Researcher: The target is a type II toxin-antitoxin system RelE/ParE family toxin from Alphaproteobacteria: MQPPVNVLQACFYMSKSGRQPVREWLLEMTREDRPTIGEDIKTLEYCWPVGMPRCRAIKGVRHMYEVRSNISDGRTARVLFLLNGGQMVLLHGFLK

The starting nanobody is: EVQLVESGGGLVQAGGSLRLSCVASGIDLSNSALAWYRQPPGNERDWVATISGTNIRYADSVKGRFTVSRDNAKNTLYLQMNSLEPEDTATYYCWDFFRKIWGQGTLVTVSS

Folding the sequences together gives this model.
Amino acid sequence: MQPPVNVLQACFYMSKSGRQPVREWLLEMTREDRPTIGEDIKTLEYCWPVGMPRCRAIKGVRHMYEVRSNISDGRTARVLFLLNGGQMVLLHGFLK
Amino acid sequence: EVQLVESGGGLVQAGGSLRLSCVASGIDLSNSALAWYRQPPGNERDWVATISGTNIRYADSVKGRFTVSRDNAKNTLYLQMNSLEPEDTATYYCWDFFRKIWGQGTLVTVSS
């Protein structure tokens, strides 16, 4: 079986103190919502570039994007990331 | 309701051509990340091709023989299969990556 080849490789930003904010935030998500967010990030790895409504460029910040996942209770999870040399560096996650 | 429906499968002789269609309802395909997969008899589903925006990628086994296209006006994804070989015999499925839905599949049989 031949799987899709990644276009990007996602990684968690790590601070100098060793904190990984997106990883920590994902661990706070429910067992229902966490896989949804993870699968959408993985889809960007296979399918980049991806546009609205799932992914938008951040106005005024070159190479910065936001991926959006539809999660439980009608909410949207958003993960901010930076593209750097084929890497998708996950910076910040939040709910709206 | 979101649905994907494949069609266009059938029996074809080796060396022949066939065009598969995947018609979407409930979503606008122009904004979707989509794929064709195939399941040979007695095997797991194998990736064939992916389309996202204008970016199209193919499995090595089908490069140069298969072409993906999209008709946004008809909300339809196509798979043009040329130079078919018996090894291409499979049920072909379309897949929406974000909505995580499969179509019901369309059978392609390539005879020698």
């Amino acid at each position: 079986m031949q799987p899709p080849v990644n276009v990007l490789q996602a990684c968690f930003y790590m601070s100098k103190s060793g904190r990984q904010p997106v990883r920590e935030w994902l661990l706070e998500m429910t067992r229902e919502d966490r896989p949804t967010i993870g699968e959408d990030i993985k889809t960007l790895e296979y399918c980049w570039p991806v546009g609205m409504p799932r992914c938008r460029a951040i106005k005024g910040v070159r190479h910065m994007y936001e991926v959006r996942s539809n999660i439980s209770d009608g909410r949207t999870a958003r993960v901010l990331f930076l593209l750097n040399g084929g890497q998708m560096v996950l910076l910040h996650g939040f709910l709206k | 309701e979101v649905q994907l429906v494949e069609s266009g499968g059938g029996l074809v002789q080796a060396g022949g051509s066939l065009r598969l269609s995947c018609v979407a309802s409930g979503i606008d395909l122009s904004n979707s990340a989509l794929a064709w997969y195939r399941q040979p008899p007695g095997n797991e589903r194998d990736w064939v091709a992916t389309i996202s925006g204008t970016n199209i990628r193919y499995a090595d086994s089908v490069k140069g023989r298969f072409t993906v296209s999209r008709d946004n006006a008809k909300n339809t994804l196509y798979l043009q299969m040329n130079s078919l070989e018996p090894e291409d015999t499979a049920t072909y499925y379309c897949w929406d990556f974000f909505r995580k839905i499969w179509g019901q599949g369309t059978l392609v049989t390539v005879s020698s």

Modeller: All structures and outcomes here are computed predictions, with no experiment to confirm them.

Researcher: With each chain numbered sequentially, the first trial makes the binder swaps Asn55Tyr and Lys100His. What happens?

Modeller: The pair is computed to be strongly unfavorable, so the starting design remains the parent, the best so far. There, Asn55 hydrogen-bonds to the backbone of target Trp48, and Lys100 forms salt bridges with target Glu39 and Asp40. A mostly uncharged histidine may lose that attraction, but the variant has no reliable placement to inspect.

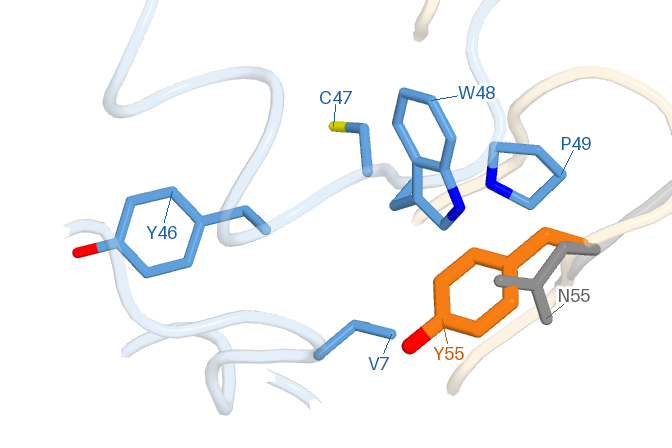
Asn55Tyr is overlaid on the parent's pose, with the old side chain gray, the new one orange, and target residues including Cys47, Trp48 and Pro49 blue. Only one of the repeated predictions is pictured each time, with dashes for its possible hydrogen bonds; the description keeps to bonds found in a majority of the models.

Researcher: What about Ala33Tyr with Phe97Ile?

Modeller: That is also computed to be highly unfavorable. In the parent, both residues touch target Cys47, and Phe97 also meets target Thr43. Tyrosine may crowd the space that alanine fills, though the new contacts are too uncertain to tell.

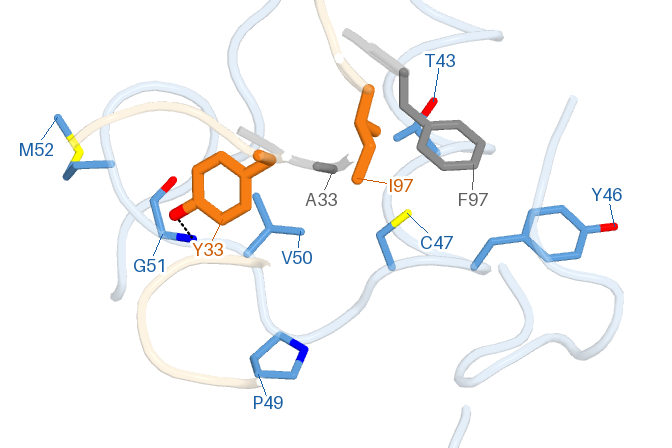
Ala33Tyr and Phe97Ile appear with target Thr43, Tyr46 and Cys47.

Researcher: How do Ser52Pro, Arg57Val and Phe98Met fare?

Modeller: They are computed to be unfavorable by a wide margin, with no dependable binding geometry. The parent's Ser52 hydrogen-bonds to the target backbone at Cys47 and Pro49, Arg57 touches target Val7, and Phe98 lies against target Asp40, Thr43, Leu44, Val50 and Arg54. Losing the hydroxyl, the long side chain or the aromatic ring could each matter.

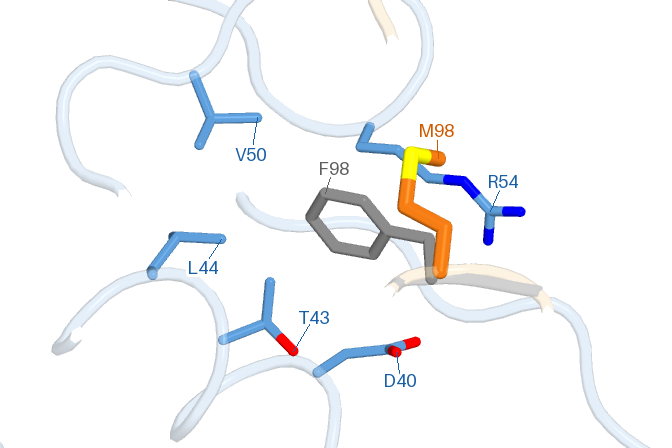
Phe98Met is overlaid on the parent's pose beside target Asp40, Thr43, Leu44, Val50 and Arg54.

Researcher: And Ala33Trp, Arg99Val and Lys100Leu?

Modeller: The computed effect is very unfavorable. Valine removes a positive charge near target Arg54, but leucine cannot keep Lys100's salt bridges, and tryptophan adds bulk where alanine meets target Cys47. Without a trustworthy pose, those effects remain guesses.

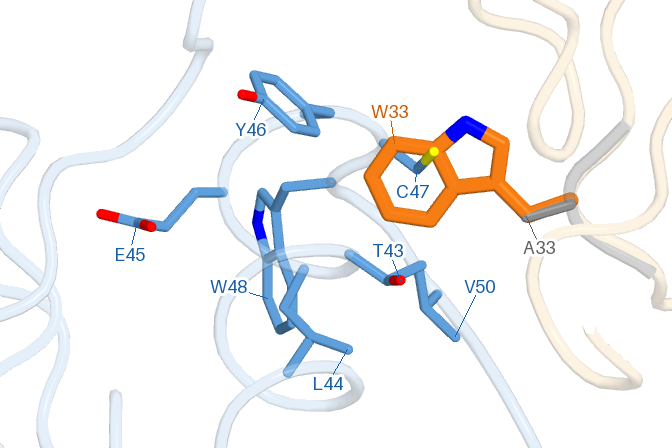
Ala33Trp is superimposed on the parent's pose near target Tyr46, Cys47 and Trp48.

Researcher: What does Phe97Tyr do alone?

Modeller: It is computed to be favorable, and this design becomes the parent. Either ring at this CDR3 position rests against target Thr43 and Cys47, while binder Ser52 loses its hydrogen bond to the Cys47 backbone. The contacts do not explain why the added hydroxyl helps.

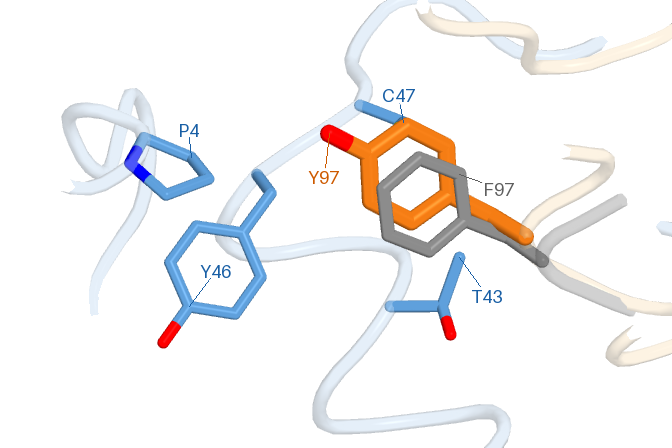
Phe97Tyr is shown with target Pro4, Thr43, Tyr46 and Cys47.

Researcher: What about Asn31Gln in CDR1?

Modeller: This swap is computed to be unfavorable and is dropped. Asparagine only grazes target Met52, whereas the longer glutamine reaches target Pro53, and binder Ser52 regains its bond to target Cys47. These added contacts offer no clear reason for the setback.

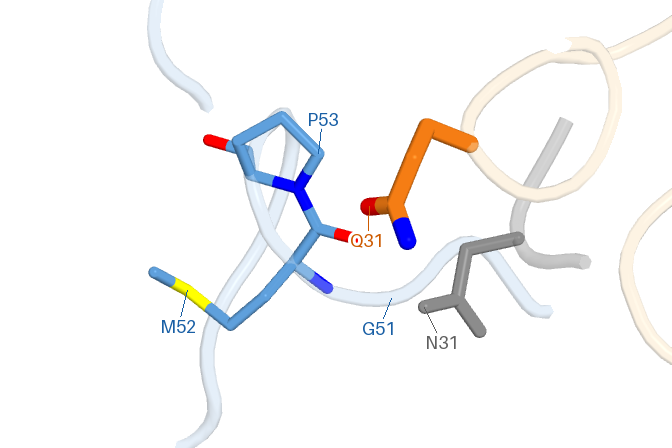
Asn31Gln appears beside target Gly51, Met52 and Pro53.

Researcher: How do Ser52Thr, Gly53Arg and Arg99Asn fare?

Modeller: Together they are computed to be strongly favorable, and all three pass into the new parent. In CDR2, Ser52 touches target Cys47 and bonds to the Trp48 backbone, while threonine, with its extra methyl, lies along target Cys47, Trp48 and Pro49 and bonds to the Pro49 backbone. Gly53 hardly reaches that proline, but Arg53 makes a backbone-to-backbone hydrogen bond with it and also touches target Val50. Asn99 replaces a likely repulsion from target Arg54 with a hydrogen bond.

Elsewhere, binder Asn31 and Tyr37 gain bonds to the target backbone at Gly51 and Gln2, respectively, while binder Asn55 loses its bond to target Trp48 and binder Tyr97 leaves target Thr43. Closer fit and charge relief may both contribute, but no swap is isolated.

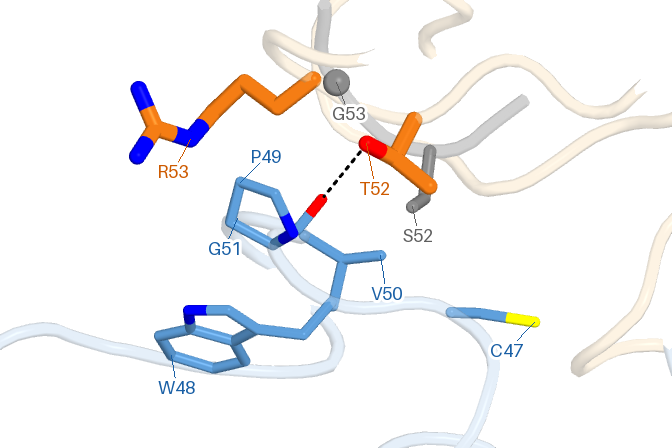
Ser52Thr and Gly53Arg are shown along target Cys47 through Gly51.

Researcher: The next trial combines Thr50Val, Thr52Met and Arg53Leu.

Modeller: Its computed outcome is highly unfavorable. Val50 makes fuller contact with target Pro3, and Leu53 keeps arginine's contacts. Met52, however, loses both the contact and the hydrogen bond with target Pro49, and binder Tyr37 and Trp95 lose interactions with the target's N-terminus. A long side chain without a hydroxyl may suit position 52 poorly.

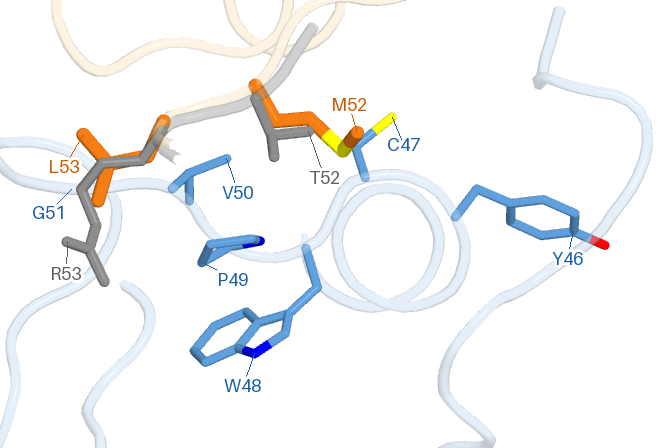
Thr52Met and Arg53Leu appear along target Tyr46 through Gly51.

Researcher: What about the smaller side chains of Ala33Gly, Thr52Ala and Thr54Ser?

Modeller: They are computed to be unfavorable. Gly33 only brushes target Cys47, Ala52 keeps threonine's neighbors without the bond to target Pro49, and Ser54 loses an already faint contact with that proline. Binder Arg53 and Tyr37 also lose their bonds to the target backbone, suggesting a looser fit.

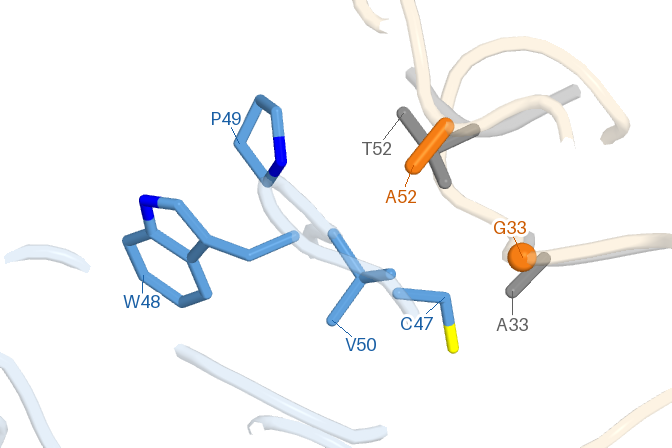
Thr52Ala and Ala33Gly are shown with target Cys47 through Val50.

Researcher: And Asn31Val with Phe98Tyr?

Modeller: A large unfavorable change is computed. Val31 gives up asparagine's bonds to the target backbone at Gly51 and Met52. Tyr98 keeps target Thr43, Val50 and Arg54 but loses Asp40 and Leu44, and the binder shifts. The hydroxyl may fit this partly hydrophobic patch badly, although either swap could be responsible.

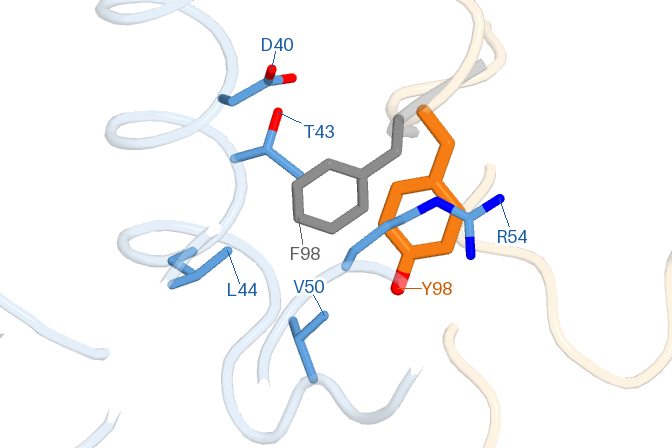
Phe98Tyr appears with target Asp40, Thr43, Leu44, Val50 and Arg54.

Researcher: What comes of Thr52Asp and Trp95Phe?

Modeller: They are computed to be strongly unfavorable, and the binder's placement is uncertain. Aspartate brings a negative charge to where threonine bonds with the backbone of target Pro49. Trp95 touches target Met1 and hydrogen-bonds to its backbone, which phenylalanine, lacking a ring NH, may be unable to reproduce.

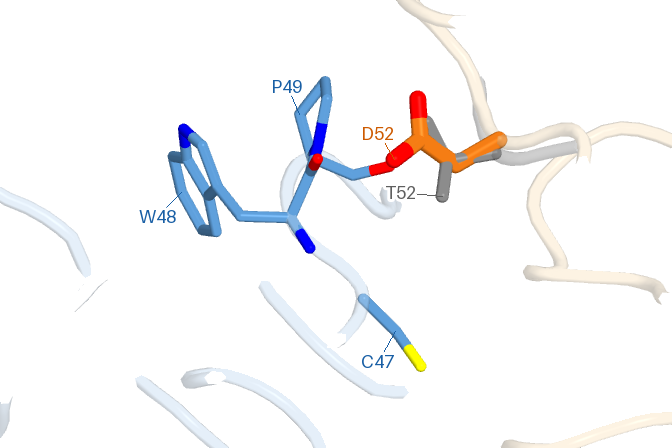
Thr52Asp is overlaid on the parent's pose beside target Cys47, Trp48 and Pro49.

Researcher: Arg53Gly and Tyr97Phe both restore starting residues. With what result?

Modeller: The result is computed to be very unfavorable. Gly53 lets go of target Pro49 and Val50, and binder Asn31 loses its bonds to target Gly51 and Met52. Phe97 keeps target Cys47 but trades the tyrosine's contacts with target Met1, Gln2 and Pro3 for Pro4 and Thr43. Both regions appear to suffer.

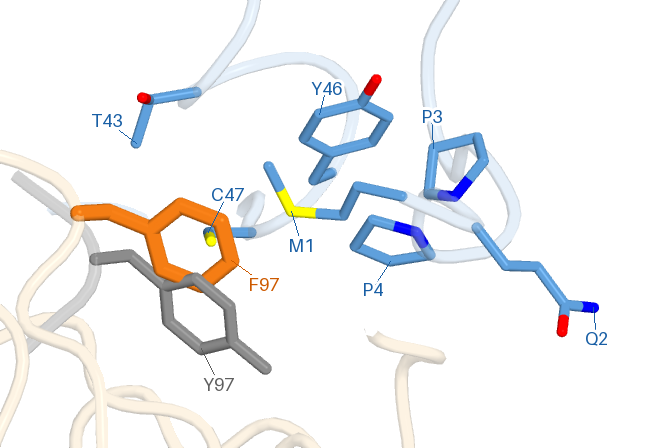
Tyr97Phe is shown with target Met1 through Pro4, Thr43 and Cys47.

Researcher: What does Lys100Arg do alone?

Modeller: It is computed to be about neutral, so the parent keeps lysine. Lys100 now only skims target Glu39 and Thr43, while arginine forms salt bridges with target Glu39 and Asp40. The cost of taking charged groups out of water may offset their attraction.

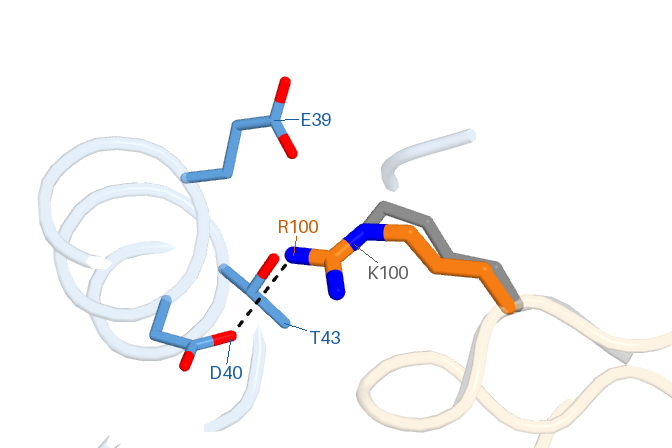
Lys100Arg appears beside target Glu39, Asp40 and Thr43.

Researcher: How about Thr52Tyr, Trp95Phe and Tyr97His?

Modeller: That set is computed to be highly unfavorable and yields no credible pose. Tyrosine may be too large for threonine's place along target Cys47 to Pro49, and the smaller rings at 95 and 97 may cover target Met1 less well.

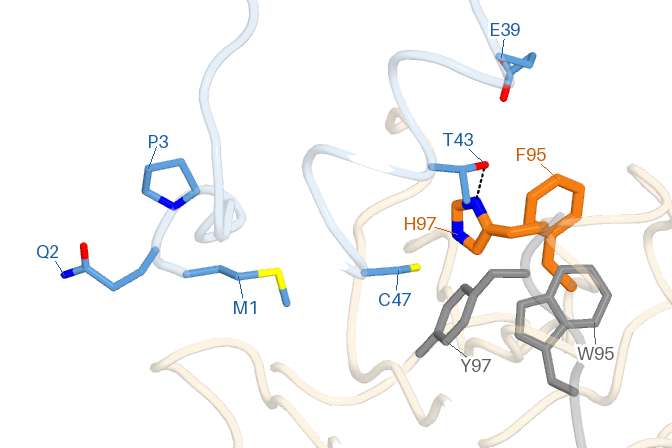
Tyr97His and Trp95Phe are shown with target Met1, Gln2, Pro3 and Cys47.

Researcher: And Asn31Tyr, Tyr97Glu and Asn99Ala?

Modeller: Again the computed change is large and unfavorable, with the new contacts unresolved. Alanine cannot make Asn99's bond to target Arg54, glutamate puts a charge where a ring meets the target's N-terminus, and Tyr31 may disturb the backbone pairing with target Gly51.

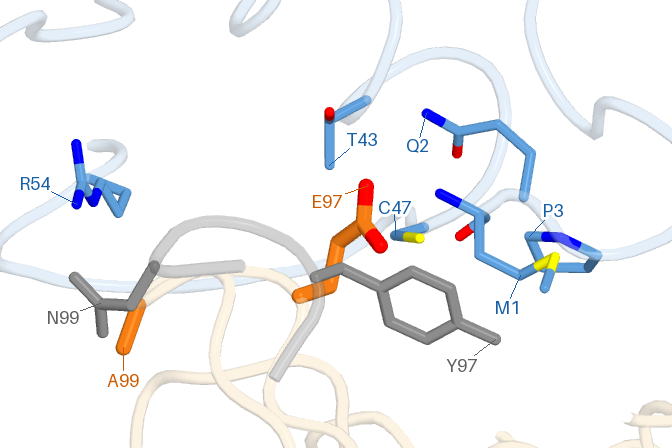
Tyr97Glu and Asn99Ala are superimposed on the parent's pose near target Met1, Pro3, Cys47 and Arg54.

Researcher: What happens with the conservative swaps Thr52Ser and Tyr97Phe?

Modeller: They are computed to be strongly unfavorable. Ser52 still bonds to the target backbone but no longer lies against Trp48 and Pro49. Phe97 exchanges target Met1, Gln2 and Pro3 for Thr43, and binder Tyr37 loses its bond to target Gln2. Removing just a methyl and a hydroxyl seems to outweigh the salt bridge that binder Lys100 regains with target Asp40.

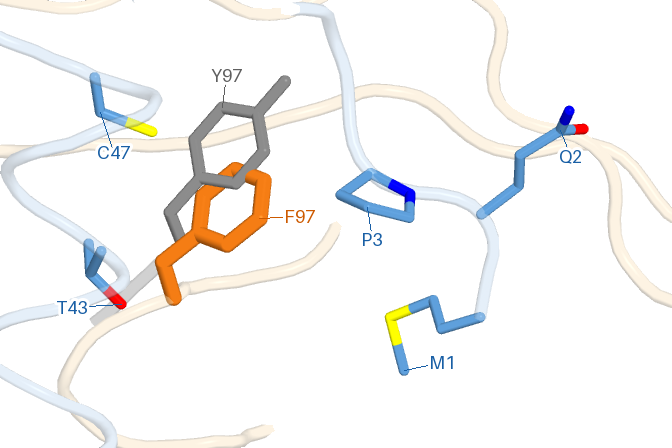
Tyr97Phe appears with target Met1, Gln2, Pro3, Thr43 and Cys47.

Researcher: What about Asn31Gln with Arg53Lys?

Modeller: This pair is computed to be favorable and gives the new parent. Gln31 keeps the backbone pairing with target Gly51 but loses the bond to target Met52. Lys53 retains arginine's interactions with target Pro49 and Val50, and binder Arg57 gains contact with target Pro3. The contacts give no clear explanation. Since Asn31Gln alone is unfavorable in an earlier parent, either lysine or the changed surroundings may make the difference.

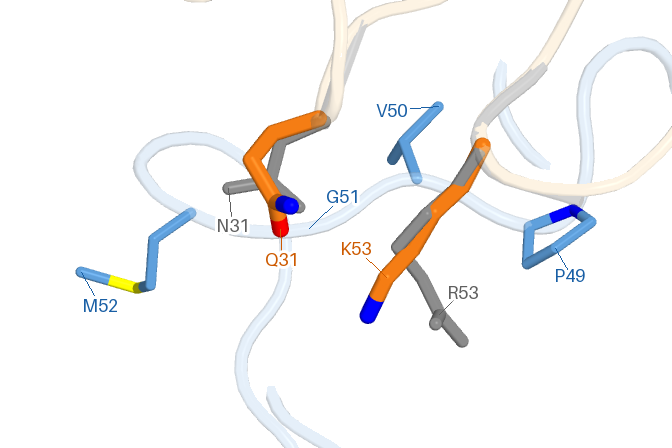
Arg53Lys and Asn31Gln are shown along target Pro49 through Met52.

Researcher: How do Gln31Asn, Thr52Ser and Tyr97Phe fare?

Modeller: They are computed to be unfavorable by a wide margin. Asn31 recovers its bond to target Met52, but Ser52 loses target Trp48 and Pro49 while bonding to the Cys47 backbone, and Phe97 again leaves the target's first three residues. This echoes the earlier joint reversal at 52 and 97.

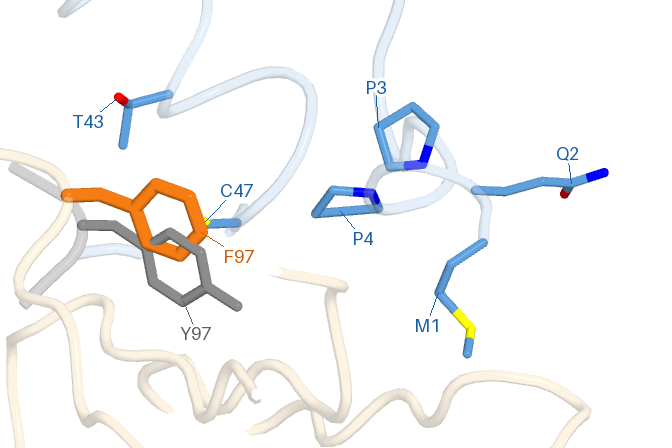
Tyr97Phe is drawn beside target Met1 through Pro4, Thr43 and Cys47.

Researcher: And Ala33Ser with Thr52Ile?

Modeller: The computed effect is very unfavorable, and the binder cannot be placed reliably. Both parent residues touch target Cys47. Serine adds polarity there, while isoleucine replaces threonine's hydroxyl with a larger nonpolar group, and either could spoil a close fit.

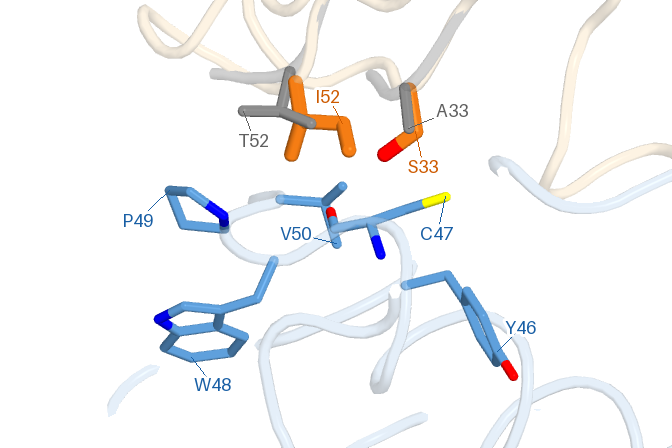
Thr52Ile and Ala33Ser are overlaid on the parent's pose along target Tyr46 through Val50.

Researcher: Which design is best overall?

Modeller: The one carrying Asn31Gln, Ser52Thr, Gly53Lys, Phe97Tyr and Arg99Asn. It is computed to be far more favorable than the start, with a confidently predicted interface.

Its sequence is: EVQLVESGGGLVQAGGSLRLSCVASGIDLSQSALAWYRQPPGNERDWVATITKTNIRYADSVKGRFTVSRDNAKNTLYLQMNSLEPEDTATYYCWDYFNKIWGQGTLVTVSS

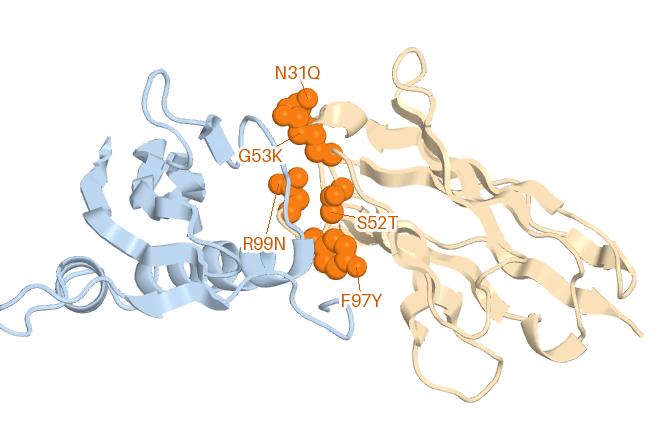
The whole final complex shows the target in pale blue and the binder in pale orange, with side chains that differ from the start as orange spheres.

Researcher: What does this target want from a binder?

Modeller: The predictions favor a close fit along target Cys47 to Gly51. The binder supplies a small Ala33, a compact Thr52, and lysine or arginine at 53, with the backbones of 53 and 31 hydrogen-bonded to target Pro49 and Gly51. They also favor aromatic residues around the target's N-terminus: Trp95 and Tyr97 from CDR3, and Tyr37, Trp47 and Trp102 from the framework. Binder Phe98 covers the patch around target Leu44 and Val50, and a neutral, polar Asn99 faces target Arg54.

The predictions argue against bulk at binder position 33, a positive charge at 99, and replacing Thr52, Trp95, Tyr97 or Phe98, although most of that evidence comes from combined swaps. Salt bridges from position 100 to target Glu39 and Asp40 bring no predicted gain when added alone, so the fit along the target's loop and N-terminus appears to matter more.